Designing an antibody against an RpiR-type helix-turn-helix protein

The target is an HTH RpiR-type domain-containing protein from Ramlibacter, possibly just one domain of it.

Target sequence: MLDRIRSMGPRLPPAERRVGELALKDPAAFSRWPVSEIAKRSGVSTPTVVRFCRSLGYDGLTDLKERLARMTSTEPPHGR

The starting binder is an antibody Fv: VH: EVQLVESGGGVVQPGRSLRLSCAASGFTFSDYNMHWVRQAPGRGLEWVAVIAYNGGFKHYVDSVKGRFTISRDNSKNTLYLQMNSLRAEDTAVYFCASMSGDGDDIRNYWGQGTLVTVSS VL: DIQMTQSPSSLSASVGDRVTITCRASQSFSSLLNWYQQKPGKAPNLLIFAASNLASGVPSRFSGSGSGTEFTLTISSLQPEDFAAYYCLQREFGVRTFGQGTRLEIK

Predicted structure:
């Protein structure tokens, strides 16, 4: 997730790039904020936040937020 | 009224190519990610590929990587799947879909599919 | 790679029955799991997204639950129009994977 945001960053439209920068700065908080708070903090419209998610191949903000929440969890499964 | 209409299916020999098209209407096509999903006769669904609303991101199931290319032309409201080096296991009905998962903007639009048969 | 195993492969039930369909992942992932219904000769239709969220226009008798490796679709009181195939779809790792499907037959 975060690596995709970083690698896609230069190719994102400028407004969507600002959303991406916010997500990289604080992924855990980003995952908890409603769409209106993300838009406000990024200086973009709420449709722009949704377009950011779609630029990364996700269907919408719910999809992205669930992935971010898992990645920022303090309880990773003990894997092999 | 939303419509997705696939075309370009047919019967071809292994190793040949086909190009599928999906004509979209009734919604702002350029706002949404688009998908291809296939279903072999009598079998289950298999997701094939996604393309971002602006074409800037593409992803594929491993079995088609390097052989299939998803693309779109937003000026024509059309989604494409270029299928090269076709194999018997690519035989399926191919659906184009808008598979939105957001709670406020749930999109669940599918075409009726186009049949691709790969046989000698 | 995540494998999705759906059970049962087929199921017979009567109108009014409670039906549960399970999808198991080969490894733990987020709640990025959808459920779809498909009637013969038709395209699939979204029922549940993100494991537990009911899609617009879907009857409330459908519900989803689960996390990690095990997810369930429940129909609380089976209706004649629920006679269909059902698929889960995982969406987390860029490669999306359907379960092999469950055929629900009314008896």
């Amino acid at each position: 997730m975060l690596d995709r945001i970083r690698s896609m960053g230069p190719r994102l439209p400028p407004a969507e790039r600002r959303v991406g920068e916010l997500a990289l700065k604080d992924p855990a908080a980003f995952s908890r904020w409603p769409v209106s708070e993300i838009a406000k903090r990024s200086g973009v419209s709420t449709p722009t936040v949704v377009r950011f998610c779609r630029s990364l191949g996700y269907d919408g903000l719910t999809d992205l937020k669930e992935r971010l929440a898992r990645m920022t969890s303090t309880e990773p499964p003990h894997g092999r | 009224e939303v419509q997705l209409v696939e075309s370009g299916g047919g019967v071809v020999q292994p190793g040949r190519s086909l190009r599928l098209s999906c004509a979209a209407s009734g919604f702002t096509f350029s706002d949404y990610n688009m998908h291809w999903v296939r279903q072999a006769p009598g079998r289950g669904l298999e997701w094939v590929a996604v393309i971002a609303y602006n074409g800037g991101f593409k992803h594929y199931v491993d079995s088609v990587k390097g052989r299939f290319t998803i693309s779109r032309d937003n000026s024509k409201n059309t989604l494409y799947l270029q299928m090269n080096s076709l194999r018997a296991e690519d035989t399926a009905v191919y659906f184009c879909a808008s598979m939105s998962g957001d709670g406020d903007d749930i999109r669940n639009y599918w075409g009726q599919g186009t049949l691709v048969t790969v046989s000698s | 790679d995540i494998q999705m195993t759906q059970s049962p492969s087929s199921l017979s039930a009567s109108v009014g029955d409670r039906v549960t369909i399970t999808c198991r992942a080969s490894q733990s992932f987020s709640s990025l799991l959808n459920w779809y219904q498909q009637k013969p000769g038709k395209a699939p239709n979204l029922l549940i997204f993100a494991a537990s969220n009911l899609a617009s226009g879907v009857p409330s008798r459908f519900s989803g639950s689960g996390s990690g490796t095990e997810f369930t679709l429940t129909i609380s009181s089976l209706q004649p129009e629920d006679f269909a195939a059902y698929y889960c779809l995982q969406r987390e790792f860029g490669v999306r994977t359907f379960g092999q499907g469950t055929r629900l037959e009314i008896k």

The site combines a loop, Gly57 to Gly60, with neighboring helices bearing several arginines. Residues marked heavy or light are the antibody's; all others are the target's. Numbering runs sequentially along each chain. Every structure and binding effect here is computed, not measured. Each mutant is built on and compared with the parent, the best design so far.

Problem: Would I regret ordering asparagine in place of heavy Tyr53 and heavy Met99, lysine in place of heavy Gly101, and glutamine in place of light Phe29?

Solution: Probably; predicted binding gets far worse. In the parent, heavy Tyr53 hydrogen-bonds to Glu16 and Ser55 and lies against Arg51 and Arg54, while the others touch lightly. The mutant cannot be placed reliably, so the cause stays open.

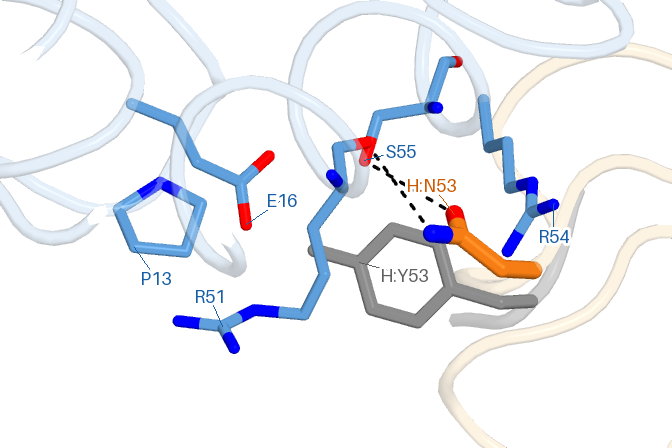
Asparagine in place of heavy Tyr53 near Glu16, Arg51 and Ser55, with the old side chain gray, the new orange and target residues blue. Only one of the repeated predictions is pictured each time, with dashes for its possible hydrogen bonds; only those that persist from model to model count as bonds in the text.

Problem: Does tyrosine in place of heavy Gly103, with glutamine in place of light Ser28, gain or lose affinity?

Solution: Neither; predicted affinity holds. The tyrosine only grazes Thr62. The glutamine keeps the serine's hydrogen bond to Arg70, which uses the antibody's backbone and so needs no particular side chain.

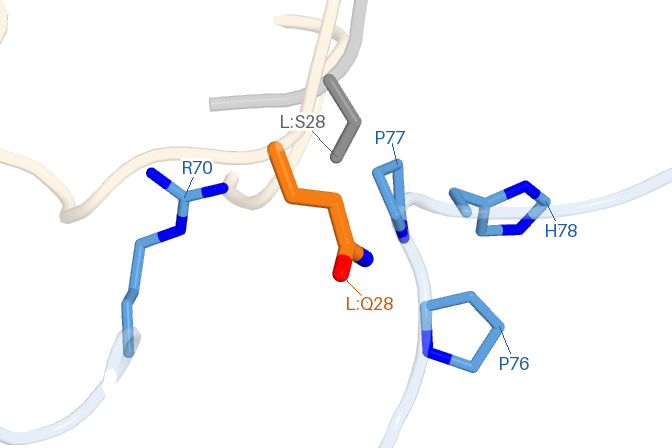
Glutamine in place of light Ser28, with Arg70.

Problem: Do serine in place of heavy Ala52, valine in place of heavy Gly56 and heavy Ser100, and asparagine in place of light Ser31 make a stronger binder?

Solution: Yes, far stronger by prediction, and this becomes the parent. Heavy Val56 rests against Met8 and Arg11, which its backbone hydrogen-bonds; the glycine only brushed Met8. Heavy Val100 settles against Asp59, which gains a backbone hydrogen bond from heavy Gly101. The other substitutions change little. Fuller packing plausibly helps, though no substitution is isolated.

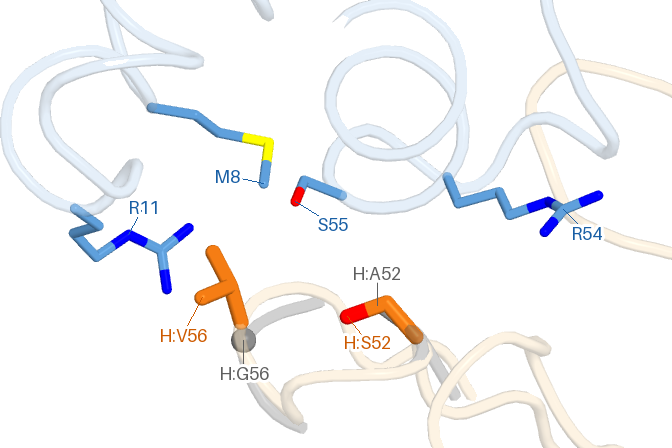
Valine in place of heavy Gly56 and serine in place of heavy Ala52, with Met8, Arg11 and Ser55.

Problem: With arginine in place of heavy Asn33 and tyrosine in place of light Gly94, how does binding compare with the parent's?

Solution: It is predicted to be far worse, with no dependable model of the complex. Heavy Asn33 had hydrogen-bonded to the backbone of Arg54 and Tyr58, and light Gly94 had skimmed Gly57. Either bulky replacement might crowd the loop.

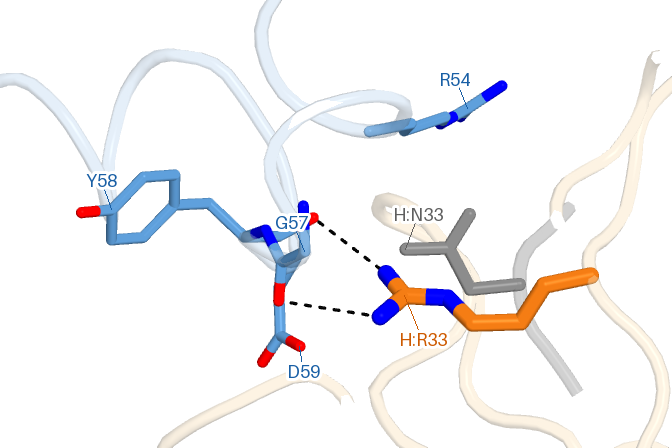
Arginine in place of heavy Asn33, with Arg54, Gly57 and Tyr58.

Problem: True or false: glutamine in place of heavy Tyr53, with tyrosine in place of light Phe29, weakens binding.

Solution: True; predicted binding is much weaker. The glutamine hydrogen-bonds to Ser55 and the Arg51 backbone, but loses Glu16 and some of the ring's packing. Light Tyr29 keeps the backbone bond to Arg70. The visible losses are on the heavy chain, but either substitution could be responsible.

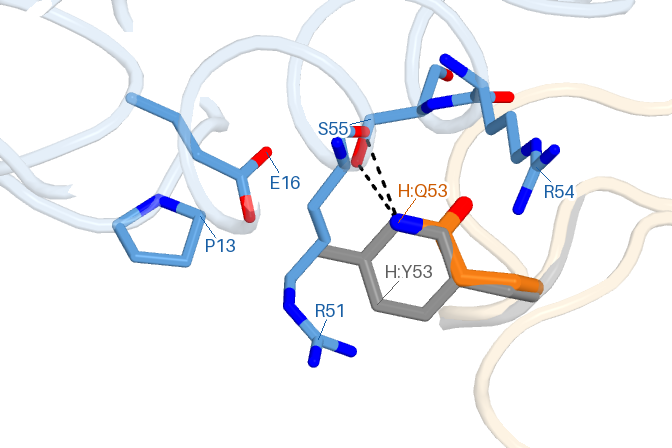
Glutamine in place of heavy Tyr53, with Glu16, Arg51 and Ser55.

Problem: Should I worry about alanine in place of heavy Asp102, tryptophan in place of light Leu32, and tyrosine in place of light Phe29 and light Phe93?

Solution: Yes, binding is predicted to worsen sharply. Alanine cannot reproduce the aspartate's hydrogen bonds to the backbone of Leu61, Thr62 and Asp63, and heavy Val100 and heavy Gly101 release Asp59. New light-chain contacts with Glu66, Arg67 and Arg70 apparently cannot compensate.

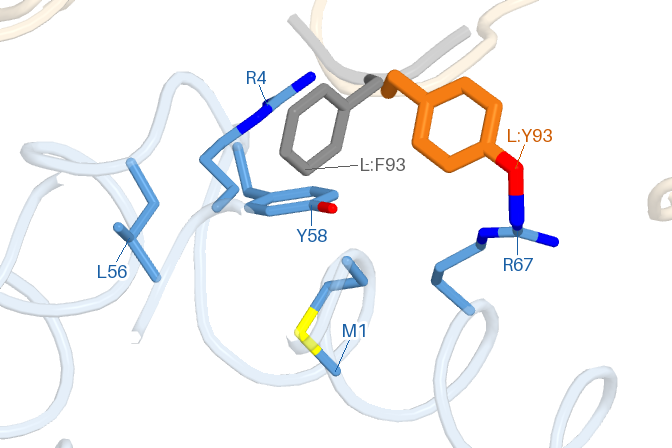
Tyrosine in place of light Phe93, with Arg4, Tyr58 and Arg67.

Problem: Would I regret alanine in place of heavy Phe57 and heavy Gly103, methionine in place of heavy Asp105, and aspartate in place of light Gly94?

Solution: Probably; predicted binding falls steeply, and no trustworthy arrangement emerges. The mutant gives up a ring nestled among Arg4, Met8, Leu56 and Gly57, and heavy Asp105's salt bridge to Arg54. Either loss could matter.

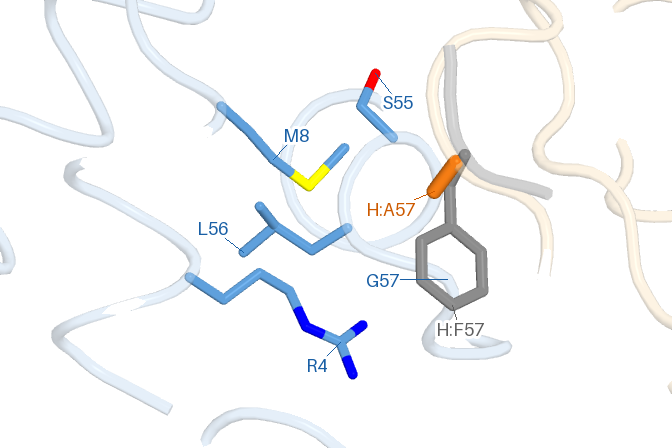
Alanine in place of heavy Phe57, with Arg4, Met8 and Leu56.

Problem: Is affinity gained or lost with tryptophan in place of heavy Tyr32, aspartate in place of heavy Met99, lysine in place of light Ser30, and glutamine in place of light Gly94?

Solution: Much is lost, by prediction. The tryptophan still meets Arg54 and the glutamine reaches Arg4, but heavy Asp99 puts negative charge beside Asp59. Repulsion may explain why heavy residues 100 to 102 lose contacts with Asp59 and Leu61.

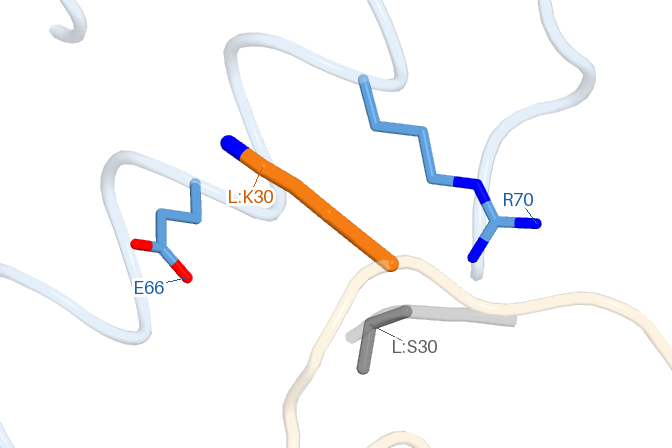
Lysine in place of light Ser30, with Glu66 and Arg70.

Problem: Does aspartate in place of heavy Gly103, with serine in place of light Gly94, make a stronger binder?

Solution: No, a weaker one is predicted. The serine only brushes Arg4. The aspartate hydrogen-bonds to Thr62, but heavy Gly101 loses its bond to Asp59 and heavy Asp102 its bond to Leu61. The new contact seems to cost established ones.

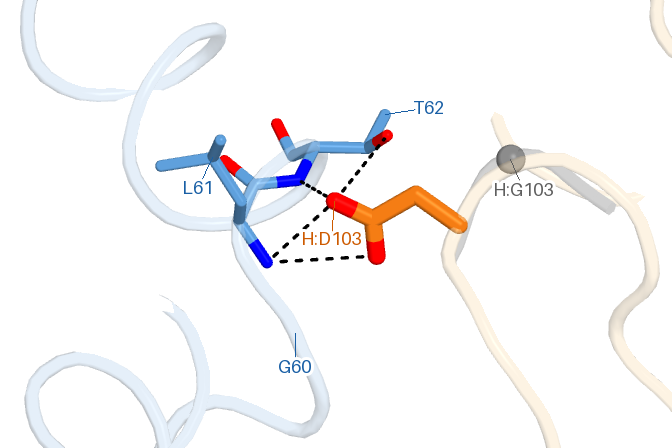
Aspartate in place of heavy Gly103, with Leu61 and Thr62.

Problem: With leucine in place of heavy Met99 and valine in place of heavy Gly101, how does binding compare?

Solution: It is predicted to be better, and both substitutions carry forward. The leucine still grazes Asp59 and the valine keeps the backbone bond to it, so contacts do not explain the gain. Valine, less flexible than glycine, may steady heavy CDR3.

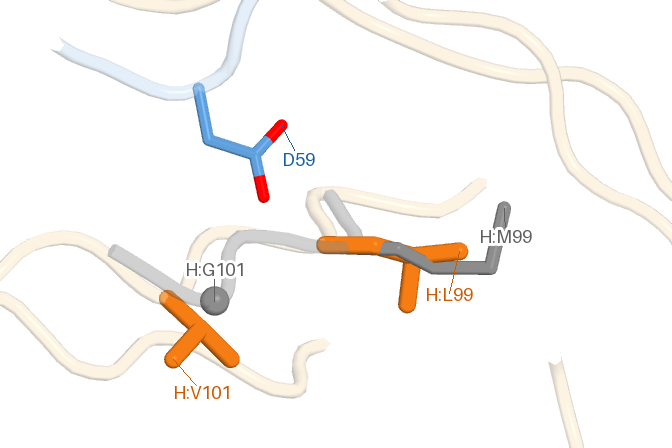
Valine in place of heavy Gly101 and leucine in place of heavy Met99, with Asp59.

Problem: True or false: serine in place of heavy Asn33, with threonine in place of heavy Tyr53, weakens binding.

Solution: False; predicted binding barely shifts. Bonds to Glu16 and the backbone of Arg54 and Tyr58 disappear, but the threonine and heavy Ser52 now hydrogen-bond to Ser55, perhaps compensating. Heavy Tyr53 is replaceable in this combination.

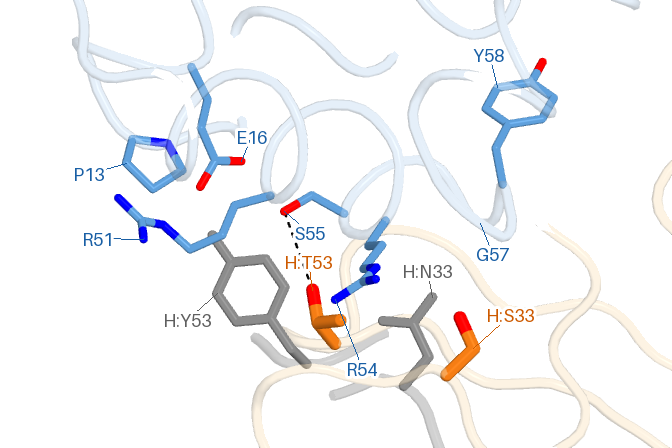
Threonine in place of heavy Tyr53 and serine in place of heavy Asn33, with Glu16, Arg54 and Ser55.

Problem: Might glycine in place of light Leu32, with isoleucine in place of light Glu92, wreck binding?

Solution: No, predicted binding is left alone. A faint contact with Asp63 goes, as do the glutamate's salt bridges to Arg67 and Arg70. Perhaps these are exposed to water, where charge pairs often contribute little.

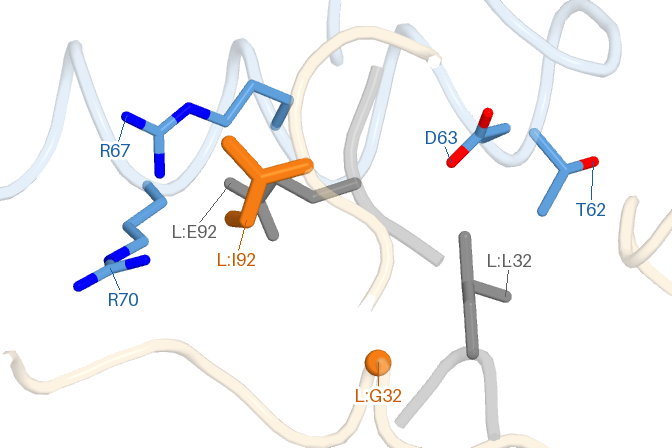
Isoleucine in place of light Glu92 and glycine in place of light Leu32, with Asp63, Arg67 and Arg70.

Problem: Would I regret phenylalanine in place of heavy Tyr53 and glutamate in place of heavy Asp102?

Solution: Probably; predicted binding gets far worse. Phenylalanine keeps the packing but lacks the hydroxyl for Glu16. The longer glutamate bonds to Leu61 and Thr62 but brings its charge near Asp63. Since the previous heavy Tyr53 mutant tolerates losing Glu16, repulsion is the likelier cause.

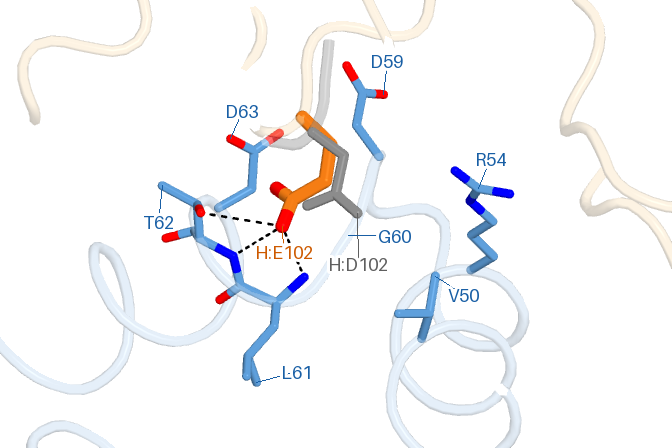
Glutamate in place of heavy Asp102, with Leu61, Thr62 and Asp63.

Problem: Does leucine in place of heavy Asn33, with histidine in place of heavy Val101, gain or lose affinity?

Solution: Neither, by prediction. The leucine trades the asparagine's hydrogen bonds for packing against Arg54 and Gly57, and the histidine preserves the backbone bond to Asp59. Both positions appear to allow some variety.

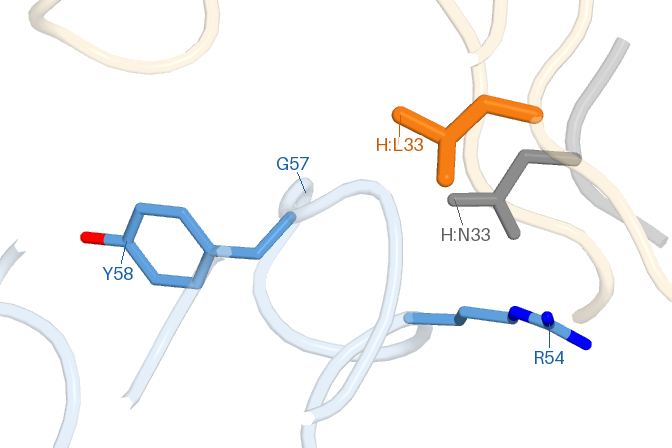
Leucine in place of heavy Asn33, with Arg54 and Gly57.

Problem: Do aspartate in place of heavy Tyr53 and light Ser30, tyrosine in place of heavy Asn54, and arginine in place of heavy Leu99 strengthen binding?

Solution: No, predicted binding is far weaker, with no credible docking. Heavy Asp53 could repel Glu16, heavy Asn54's bond to Ser55 is forfeited, and arginine may not fit beside Asp59 despite its opposite charge. These remain guesses.

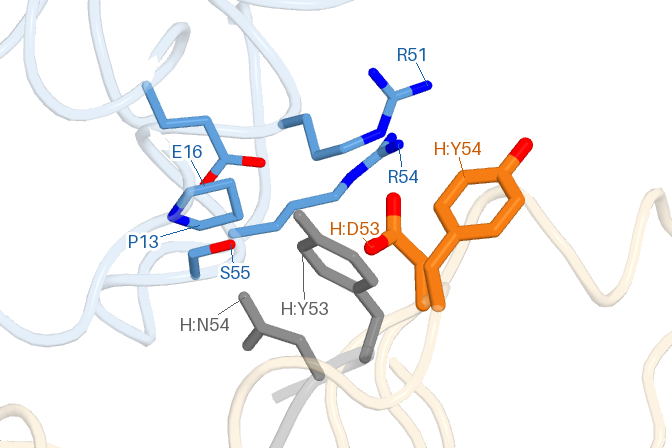
Aspartate in place of heavy Tyr53 and tyrosine in place of heavy Asn54, with Glu16, Arg51 and Ser55.

Problem: With leucine in place of heavy Asn33, threonine in place of heavy Tyr53 and heavy Asp105, and alanine in place of heavy Gly103, how does binding compare?

Solution: It is predicted to be far worse. Heavy Leu33 and heavy Thr53 are each tolerated in other mutants, so suspicion falls on the lost salt bridge from heavy Asp105 to Arg54. However, heavy Asn54 also loses its bond to Ser55, and the combination may matter.

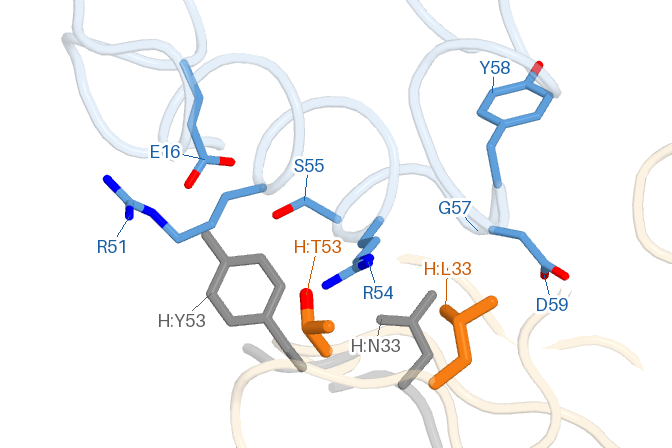
Threonine in place of heavy Tyr53 and leucine in place of heavy Asn33, with Arg54, Ser55 and Tyr58.

Problem: True or false: tyrosine in place of heavy Phe57, with glycine in place of light Ser30, weakens binding.

Solution: False; predicted binding strengthens, giving a new parent. The tyrosine keeps the ring's contacts with Arg4, Met8, Leu56 and Gly57, while the glycine drops faint ones with Arg70 and Arg80. Nothing here accounts for the gain.

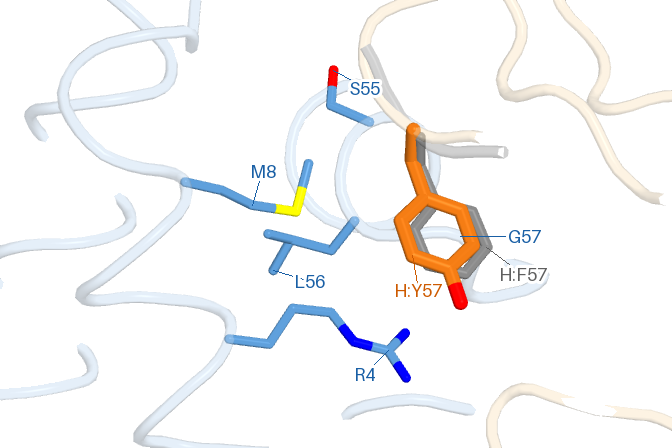
Tyrosine in place of heavy Phe57, with Arg4, Met8 and Leu56.

Problem: Should I worry about tyrosine in place of heavy Val56 and aspartate in place of light Asn31?

Solution: Yes, binding is predicted to worsen. The tyrosine keeps Arg11 and reaches Leu12 and Pro13. The aspartate turns a hydrogen bond to Arg70 into a salt bridge, but light Glu92 loses its own. The contacts do not clearly explain the decline.

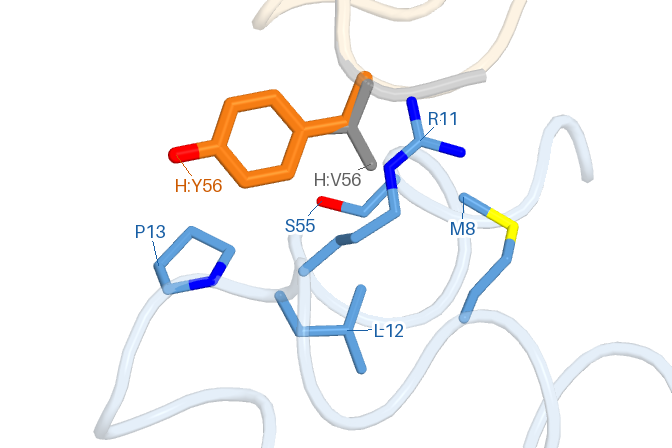
Tyrosine in place of heavy Val56, with Arg11, Leu12 and Pro13.

The best design, predicted to bind far better than the start, carries heavy Ser52, Val56, Tyr57, Leu99, Val100 and Val101, and light Gly30 and Asn31: VH: EVQLVESGGGVVQPGRSLRLSCAASGFTFSDYNMHWVRQAPGRGLEWVAVISYNGVYKHYVDSVKGRFTISRDNSKNTLYLQMNSLRAEDTAVYFCASLVVDGDDIRNYWGQGTLVTVSS VL: DIQMTQSPSSLSASVGDRVTITCRASQSFGNLLNWYQQKPGKAPNLLIFAASNLASGVPSRFSGSGSGTEFTLTISSLQPEDFAAYYCLQREFGVRTFGQGTRLEIK

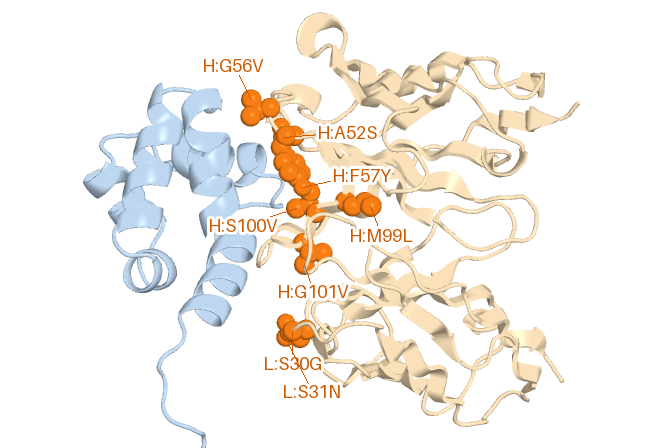
The final complex, with the target pale blue, the binder pale orange and side chains that differ from the start as orange spheres.

The predictions favor a firm hold on Arg54 and on Asp59 through Asp63. That means aspartate at heavy 105 for Arg54, aspartate at heavy 102 for the backbone of Leu61 to Asp63, and hydrophobic residues at heavy 99 to 101, with a backbone bond to Asp59. Light Arg91 and light Arg96 also pair with Asp59, though neither is tested. They favor an aromatic ring at heavy 57 by Met8, valine at heavy 56 by Arg11, and tyrosine as the safest choice at heavy 53. Salt bridges from light Glu92 appear dispensable.

They disfavor extra negative charge near Asp59 or Asp63, and new contacts that loosen heavy CDR3. Every mutant replacing light Gly94 or light Phe29, or making heavy 99 polar, also fares worse. Because substitutions always come in groups, each preference remains an inference.